The target is the HicB-like antitoxin of toxin-antitoxin system domain-containing protein from Rhodospirillales.

Target sequence: MQKTFPVVIETDEAGGYSAFFPDLPGCAGAGDTVEECYSDATQALVMHLAGMLEDGDPIPDATRLADVVVDDDVQVADLLLVTATVPGRKTRINTTLDSALLAAIDGVTTNRSAFLEDAALAELKRRNSAP

Starting minibinder sequence: DRRRRRAERAIELYREALEMTGGDESRADELIDLLERIPEFSPAIERAFDRLVGELERERRPRRGEPGDEEIRRELRRRARRLIFFLAKIAASR

The two are predicted to dock like this:
Amino acid sequence: MQKTFPVVIETDEAGGYSAFFPDLPGCAGAGDTVEECYSDATQALVMHLAGMLEDGDPIPDATRLADVVVDDDVQVADLLLVTATVPGRKTRINTTLDSALLAAIDGVTTNRSAFLEDAALAELKRRNSAP
Amino acid sequence: DRRRRRAERAIELYREALEMTGGDESRADELIDLLERIPEFSPAIERAFDRLVGELERERRPRRGEPGDEEIRRELRRRARRLIFFLAKIAASR
Repeated sequence: MQKTFPVVIETDEAGGYSAFFPDLPGCAGAGDTVEECYSDATQALVMHLAGMLEDGDPIPDATRLADVVVDDDVQVADLLLVTATVPGRKTRINTTLDSALLAAIDGVTTNRSAFLEDAALAELKRRNSAP
Repeated sequence: DRRRRRAERAIELYREALEMTGGDESRADELIDLLERIPEFSPAIERAFDRLVGELERERRPRRGEPGDEEIRRELRRRARRLIFFLAKIAASR
């Protein structure tokens, strides 16, 4: 799934950039440049959301960028949107596959579900890239 | 130094939260191990670390609404996990 949240990138006279997400306490990034900090914050967002899904926590609604309120003592370098793609929650499905195919799959993997998921992702990417 | 004092305070707060809620102490040991492997923090990393510690400290403070004990414990564990992840990422980037 894909989620977008505002990030506050801050700095001070000590230098460097740090990032926090108003909607996601505990999600933070850092870098020597705004670009590095943004990249680090993006990675942190992916991990934070994945952890929330793993814990069964509801993902909060994103505050609109225009509605973000930052404390007066924060020196804002940038206020930006970060989009993260997080693997969806796994859902149990029932399906039927050819038994010889399943045997062949089991012959090359110890994790049938991971194999099938990887194959489906590859096919989806192929269809999105095909003319 | 300043980083070590901040880290020790974060560990103390986390352990206090665990005692109140019966959580997993292995997270505190991971934090100590990571801090021993990480060299001097840059100013940006110190700022981010200070914010994470402050968020943990605020969540630990006593509150009215005892029905939220499990929610408080879960939130403290989540924030501690993020702190450990943050430090592990820094240690790996060396």

All structures and binding effects described here are computed predictions, not measurements.

## Variant 1: R79E and F85Q

If the binder is edited by R79E and F85Q, it is predicted to bind less strongly than the starting design, which serves as the reference. Both positions lie in binder helix 4, where R79 rests against target P25 and F85 against target M47. The variant has no reliable placement on the target. Glutamine is probably a poorer partner for methionine than an aromatic ring, although the charge reversal at 79 may matter too.

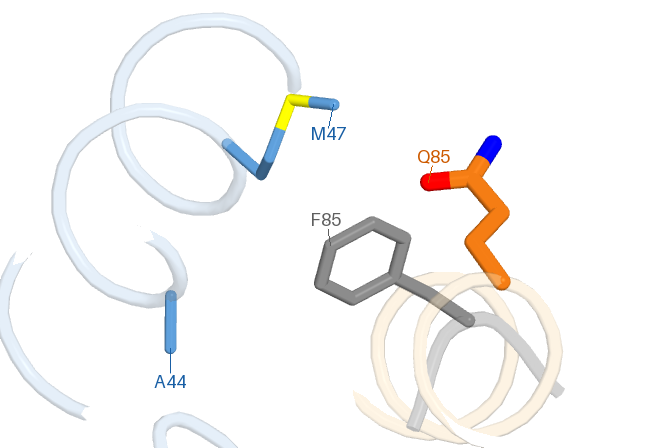
F85Q near target A44 and M47, overlaid on the earlier pose, with the old side chain gray, the new one orange and target residues blue. These views use one predicted model apiece and draw its polar contacts as dashes; only those that persist from model to model count as bonds in the text.

## Variant 2: R47Y and E55M

The binder is changed by R47Y and E55M, both in helix 3. What follows for predicted binding is impairment. In the reference, R47 forms a salt bridge with target D12 and hydrogen-bonds to target S18 and the backbone of G15 and G16. Binder E55 hydrogen-bonds to the target's G26 backbone. The variant's position is uncertain, plausibly because tyrosine and methionine cannot reproduce this polar network.

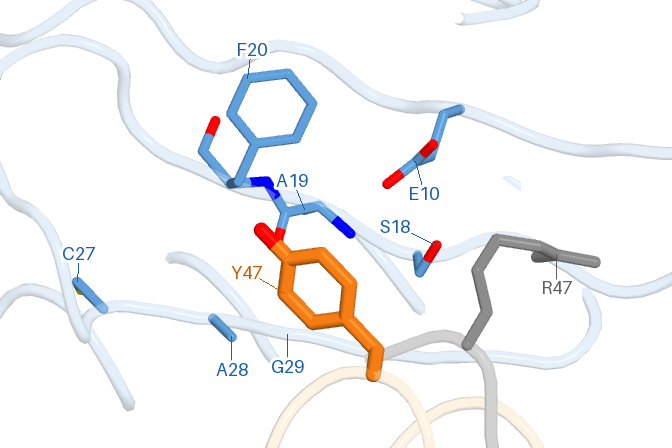
R47Y overlaid on the earlier pose, near target E10, S18, F20 and A28.

## Variant 3: R47I and R78Y

In the R47I/R78Y variant, the binder's modelled hold on the target is weaker, and no dependable pose emerges. Isoleucine has neither the charge nor the side-chain donors that R47 offers the target's D12 loop. Tyrosine in helix 4 cannot keep the salt bridge from R78 to target D57. Either loss could be responsible.

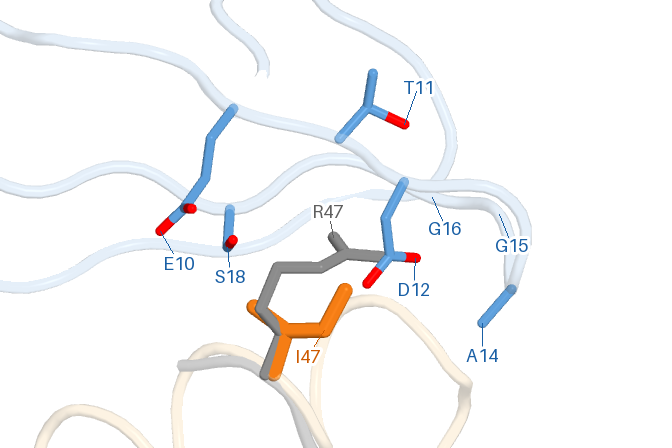
R47I overlaid on the earlier pose, near target E10, D12, G15, G16 and S18.

## Variant 4: I45V and R51L

With I45V and R51L in helix 3, the binder is expected to bind less strongly. Binder I45 only grazes target A30, whereas R51 pairs with target E10 and lies against F20. The variant cannot be placed with certainty. Leucine might suit the aromatic ring but cannot complement the carboxylate, making R51L the likelier cause.

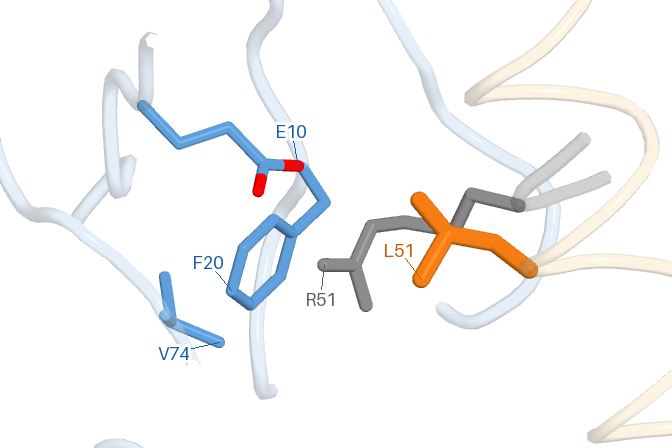
R51L overlaid on the earlier pose, near target E10, F20 and V74.

## Variant 5: R51L and R79F

Combining R51L with R79F impairs predicted binding and again leaves the pose unresolved. The salt bridge to target E10 is forfeited, and a rigid ring replaces the flexible arginine beside target P25. Two setbacks sharing R51L suggest that position 51 needs its charge, though neither isolates the swap.

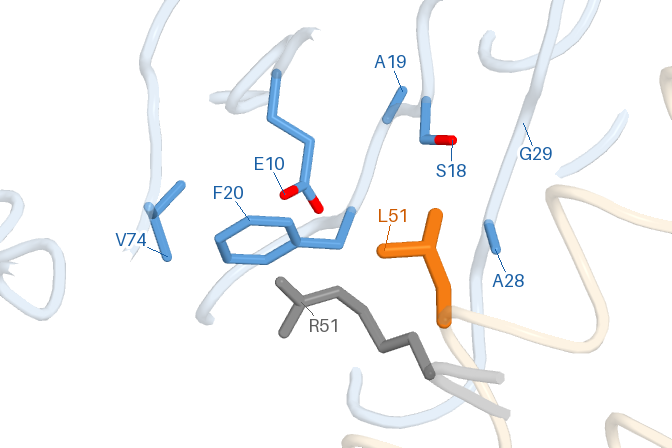
R51L with target E10, S18, F20, A28 and V74.

## Variant 6: E59L and K89R

In the E59L/K89R variant, the predicted hold on the target is stronger. Position 59, in helix 3, makes no lasting target contact with either side chain. In helix 4, K89 forms a salt bridge with target D40. R89 retains it, touches target Q43 and adds a hydrogen bond to the target's A28 backbone. Arginine's broader array of donors appears to link a target helix and strand, although an indirect contribution from E59L remains possible. Both swaps enter the reference.

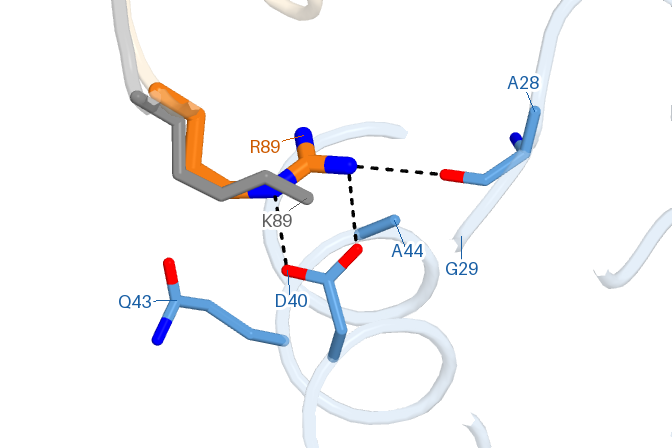
K89R with target A28, G29, D40, Q43 and A44.

## Variant 7: R47N and E55N

If the binder receives R47N and E55N, it is predicted to bind far less strongly, with no trustworthy pose. Asparagine can hydrogen-bond, but it is short and neutral. At 47 it probably cannot span target D12, G15, G16 and S18, and at 55 it may fall short of target G26. Aromatic, aliphatic and polar replacements for R47 have now all fared poorly, each alongside another swap.

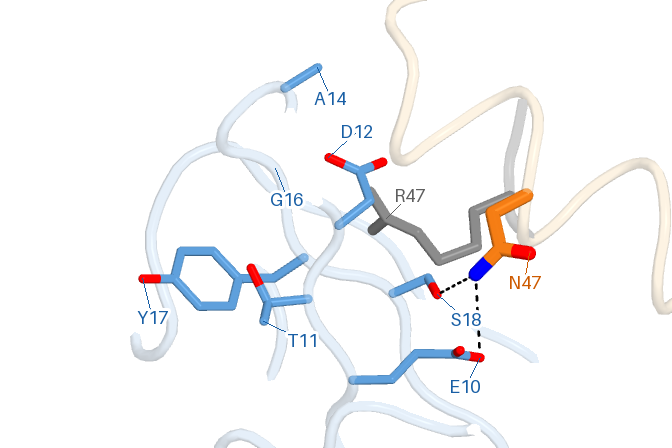
R47N with target E10, D12, G16 and S18.

## Variant 8: A44G and L52I

The binder is changed by A44G and L52I in helix 3, with essentially no net effect on predicted binding. Binder A44 sits against target G16 and Y17, while glycine only brushes these and their neighbours. L52 touches target G26 and A28, and isoleucine keeps just the A28 contact. These small changes in shape appear tolerated, or offset each other. Neither is retained from this variant.

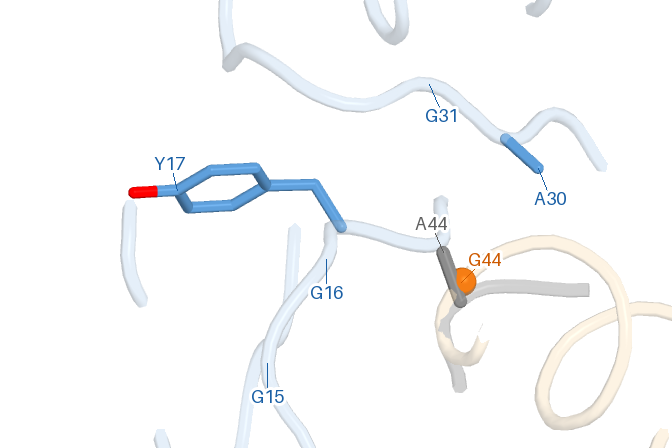
A44G with target G15, G16, Y17, A30 and G31.

## Variant 9: A44G and R82D

In the A44G/R82D variant, the computed hold on the target is far stronger. Binder G44 again skims the target surface. In helix 4, D82 preserves the contact with target G26 and a hydrogen bond to target H48, using a much shorter side chain. Binder R79 gains a hydrogen bond to the target's P25 backbone, and binder P43 and R81 reach target G15 and G51, respectively. Binder E55 loses its bond to G26.

Aspartate may let this arginine-rich helix settle closer, with less internal repulsion. The neutral result of variant 8 points toward R82D, but does not separate it from A44G. Both swaps are carried forward.

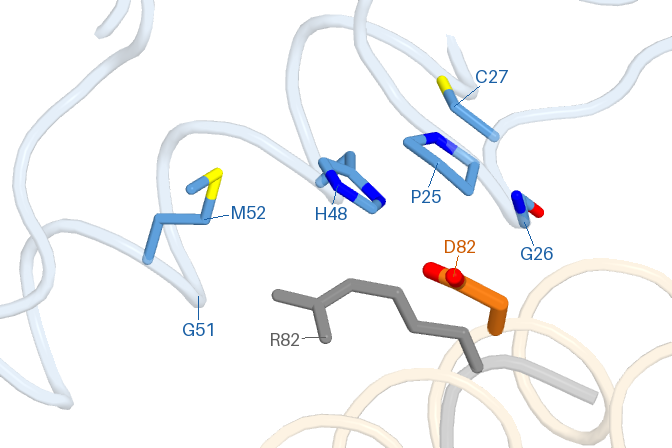
R82D with target P25, G26, H48, G51 and M52.

## Variant 10: R79D and F85E

With R79D and F85E, the binder is expected to bind far less strongly, and its placement becomes unclear. Aspartate is ill suited to replace the arginine that touches target P25 and bonds to its backbone. Glutamate puts a charge where F85 meets the nonpolar target M47. As in variant 1, both positions change together, so their contributions cannot be separated.

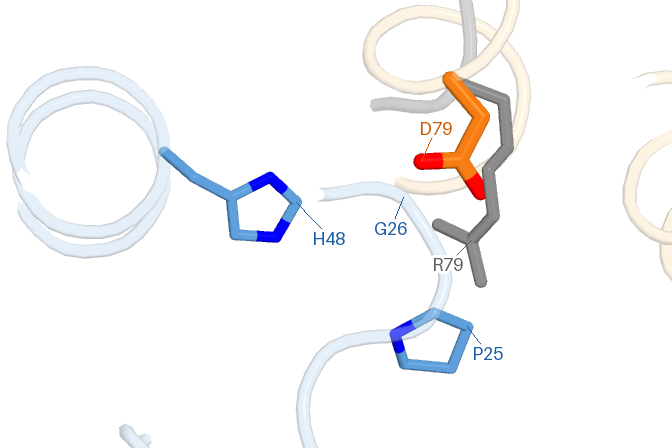
R79D with target P25, G26 and H48.

## Variant 11: A48L and R51Y

Introducing A48L and R51Y into helix 3 severely impairs predicted binding. Binder A48 lies lightly over the target's strands, whereas leucine presses against target A28, G29 and A30. Y51 gives up target E10 and F20, instead touching A28 and bonding to the G26 backbone. Despite some new contacts elsewhere, binder R47 loses close contact with target E10 and S18, and binder L52 with A28. Added bulk and the missing salt bridge plausibly displace the helix.

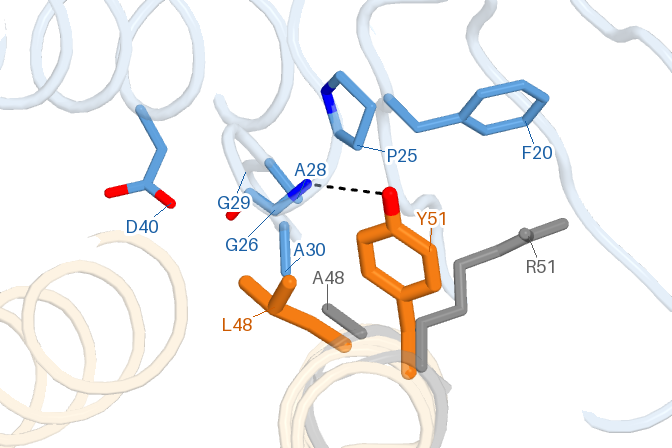
R51Y and A48L with target F20, G26, A28, G29 and A30.

## Variant 12: P43V and D82Y

In the P43V/D82Y variant, the modelled hold on the target is much weaker. Valine in helix 3 keeps proline's contacts with target A14 and G15. Y82 lies against target G26 and H48 but lacks aspartate's hydrogen bond to the histidine. Binder F86 reaches target A28, yet the links from binder R47, R74 and R79 to target S18, D57 and P25, respectively, lose their polar bonds. The large ring may pry the interface apart, though P43V could contribute.

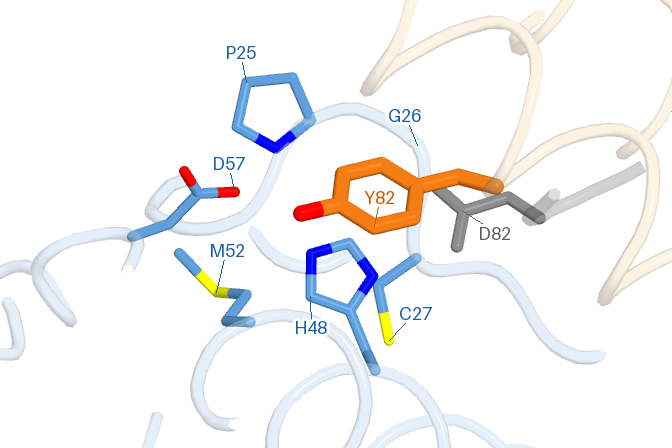
D82Y with target P25, G26, H48, M52 and D57.

## Variant 13: P43N and R74K

If the binder carries P43N and R74K, it is predicted to bind about as strongly as the reference. N43 stays against target A14 and adds hydrogen bonds to target D12 and the G15 backbone. K74, in helix 4, preserves the salt bridge with target D57, and binder R47 gains a bond to the target's E10 backbone. The contacts do not explain why these additions bring no benefit. The reference stays unchanged.

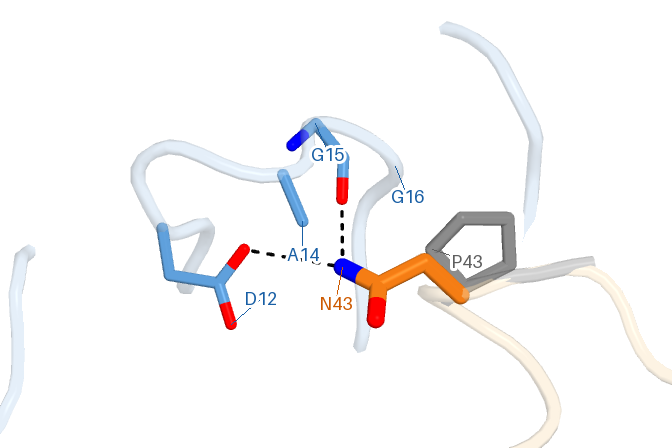
P43N with target D12, A14, G15 and G16.

## Variant 14: I45E and R78Q

The binder is changed by I45E and R78Q. The predicted consequence is enhanced binding. E45 makes fuller contact with target A30 than isoleucine does. Q78 trades the salt bridge with target D57 for a hydrogen bond and also meets target M52, while binder R74 continues to pair with D57. Binder R81 adds a bond to the target's G51 backbone, and binder F86 loses contact with A30. One positive partner may suffice for D57, leaving glutamine to fit beside M52. Both swaps join the reference, with neither credited alone.

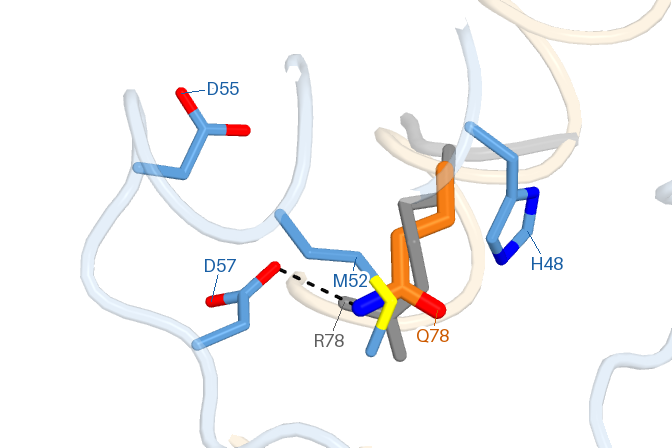
R78Q with target H48, M52, D55 and D57.

## Variant 15: A48E and R89L

In the A48E/R89L variant, the predicted hold on the target is far weaker, and no convincing pose is found. Glutamate brings bulk and charge to the spot where binder A48 skims target A28, G29 and A30. Leucine at 89 can supply neither the salt bridge to target D40 nor the bond to the A28 backbone. Crowding at 48 would agree with variant 11, but the loss of R89 could explain the result equally well.

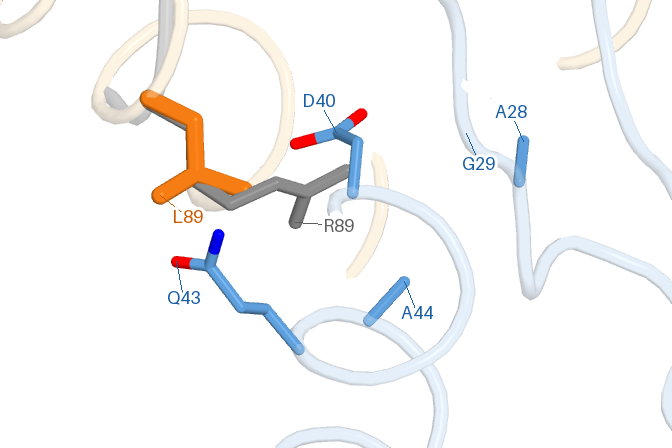
R89L overlaid on the earlier pose, near target A28, D40, Q43 and A44.

## Variant 16: P43M and G44N

With P43M and G44N, the binder is expected to bind far less strongly. M43 keeps the contact with target A14 but loses G15. N44 fits against target G16 and Y17 and hydrogen-bonds to the Y17 and G31 backbones. However, binder E45 leaves target A30, and binder R47 loses its bond to the G15 backbone. The larger side chains may lift this end of helix 3, at a cost that the new bonds do not repay.

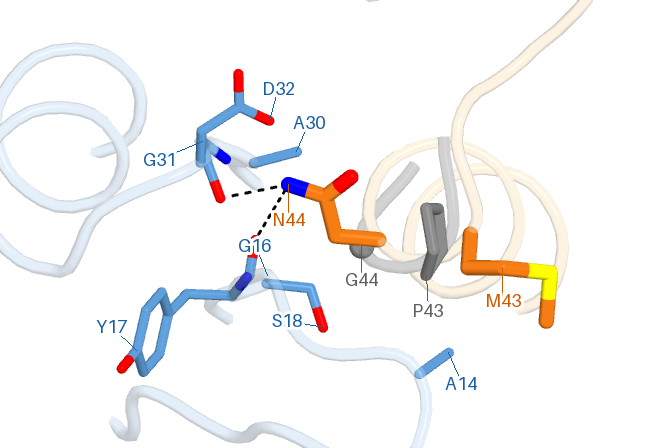
G44N and P43M with target A14, G16, Y17, A30 and G31.

## Final design and target preferences

The best design overall is variant 14, which carries A44G, I45E, E59L, R78Q, R82D and K89R. It has a confidently modelled interface and is predicted to bind far more strongly than the starting design.

Final sequence: DRRRRRAERAIELYREALEMTGGDESRADELIDLLERIPEFSPGEERAFDRLVGELERLRRPRRGEPGDEEIRRELRQRARDLIFFLARIAASR

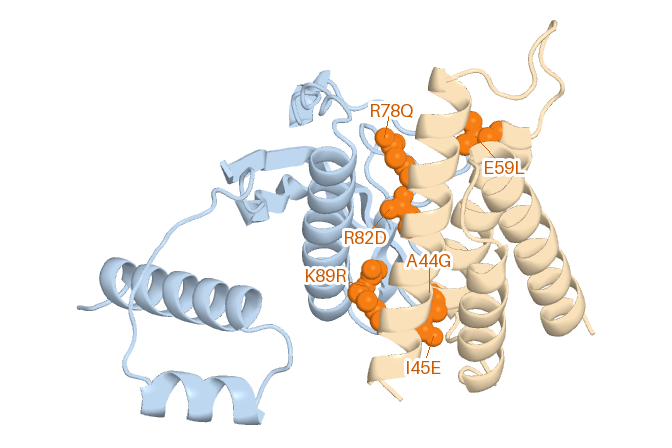
The final complex, with the target pale blue, the binder pale orange and side chains that differ from the start as orange spheres.

On binder helix 3, the predictions favor arginine at 47 for the target's D12 loop and S18, and at 51 for target E10 and F20. They favor small residues at 44 and 48, close to the target backbone, with E45 beside target A30 and an aliphatic residue at 52 over target A28.

On helix 4, they favor positive residues at 74, 81 and 89, facing target D57, D55 and D40, respectively, and R79 at target P25. Shorter polar residues suit the sites between them, with Q78 by target M52 and D57 and D82 by target H48. F85 provides a nonpolar partner for target M47.

Because the swaps come in pairs, these preferences are inferences. The predictions argue against replacing R47, R51 or R79, removing the positive charge at 89, making 85 polar, or placing bulky side chains at 44, 48 or 82.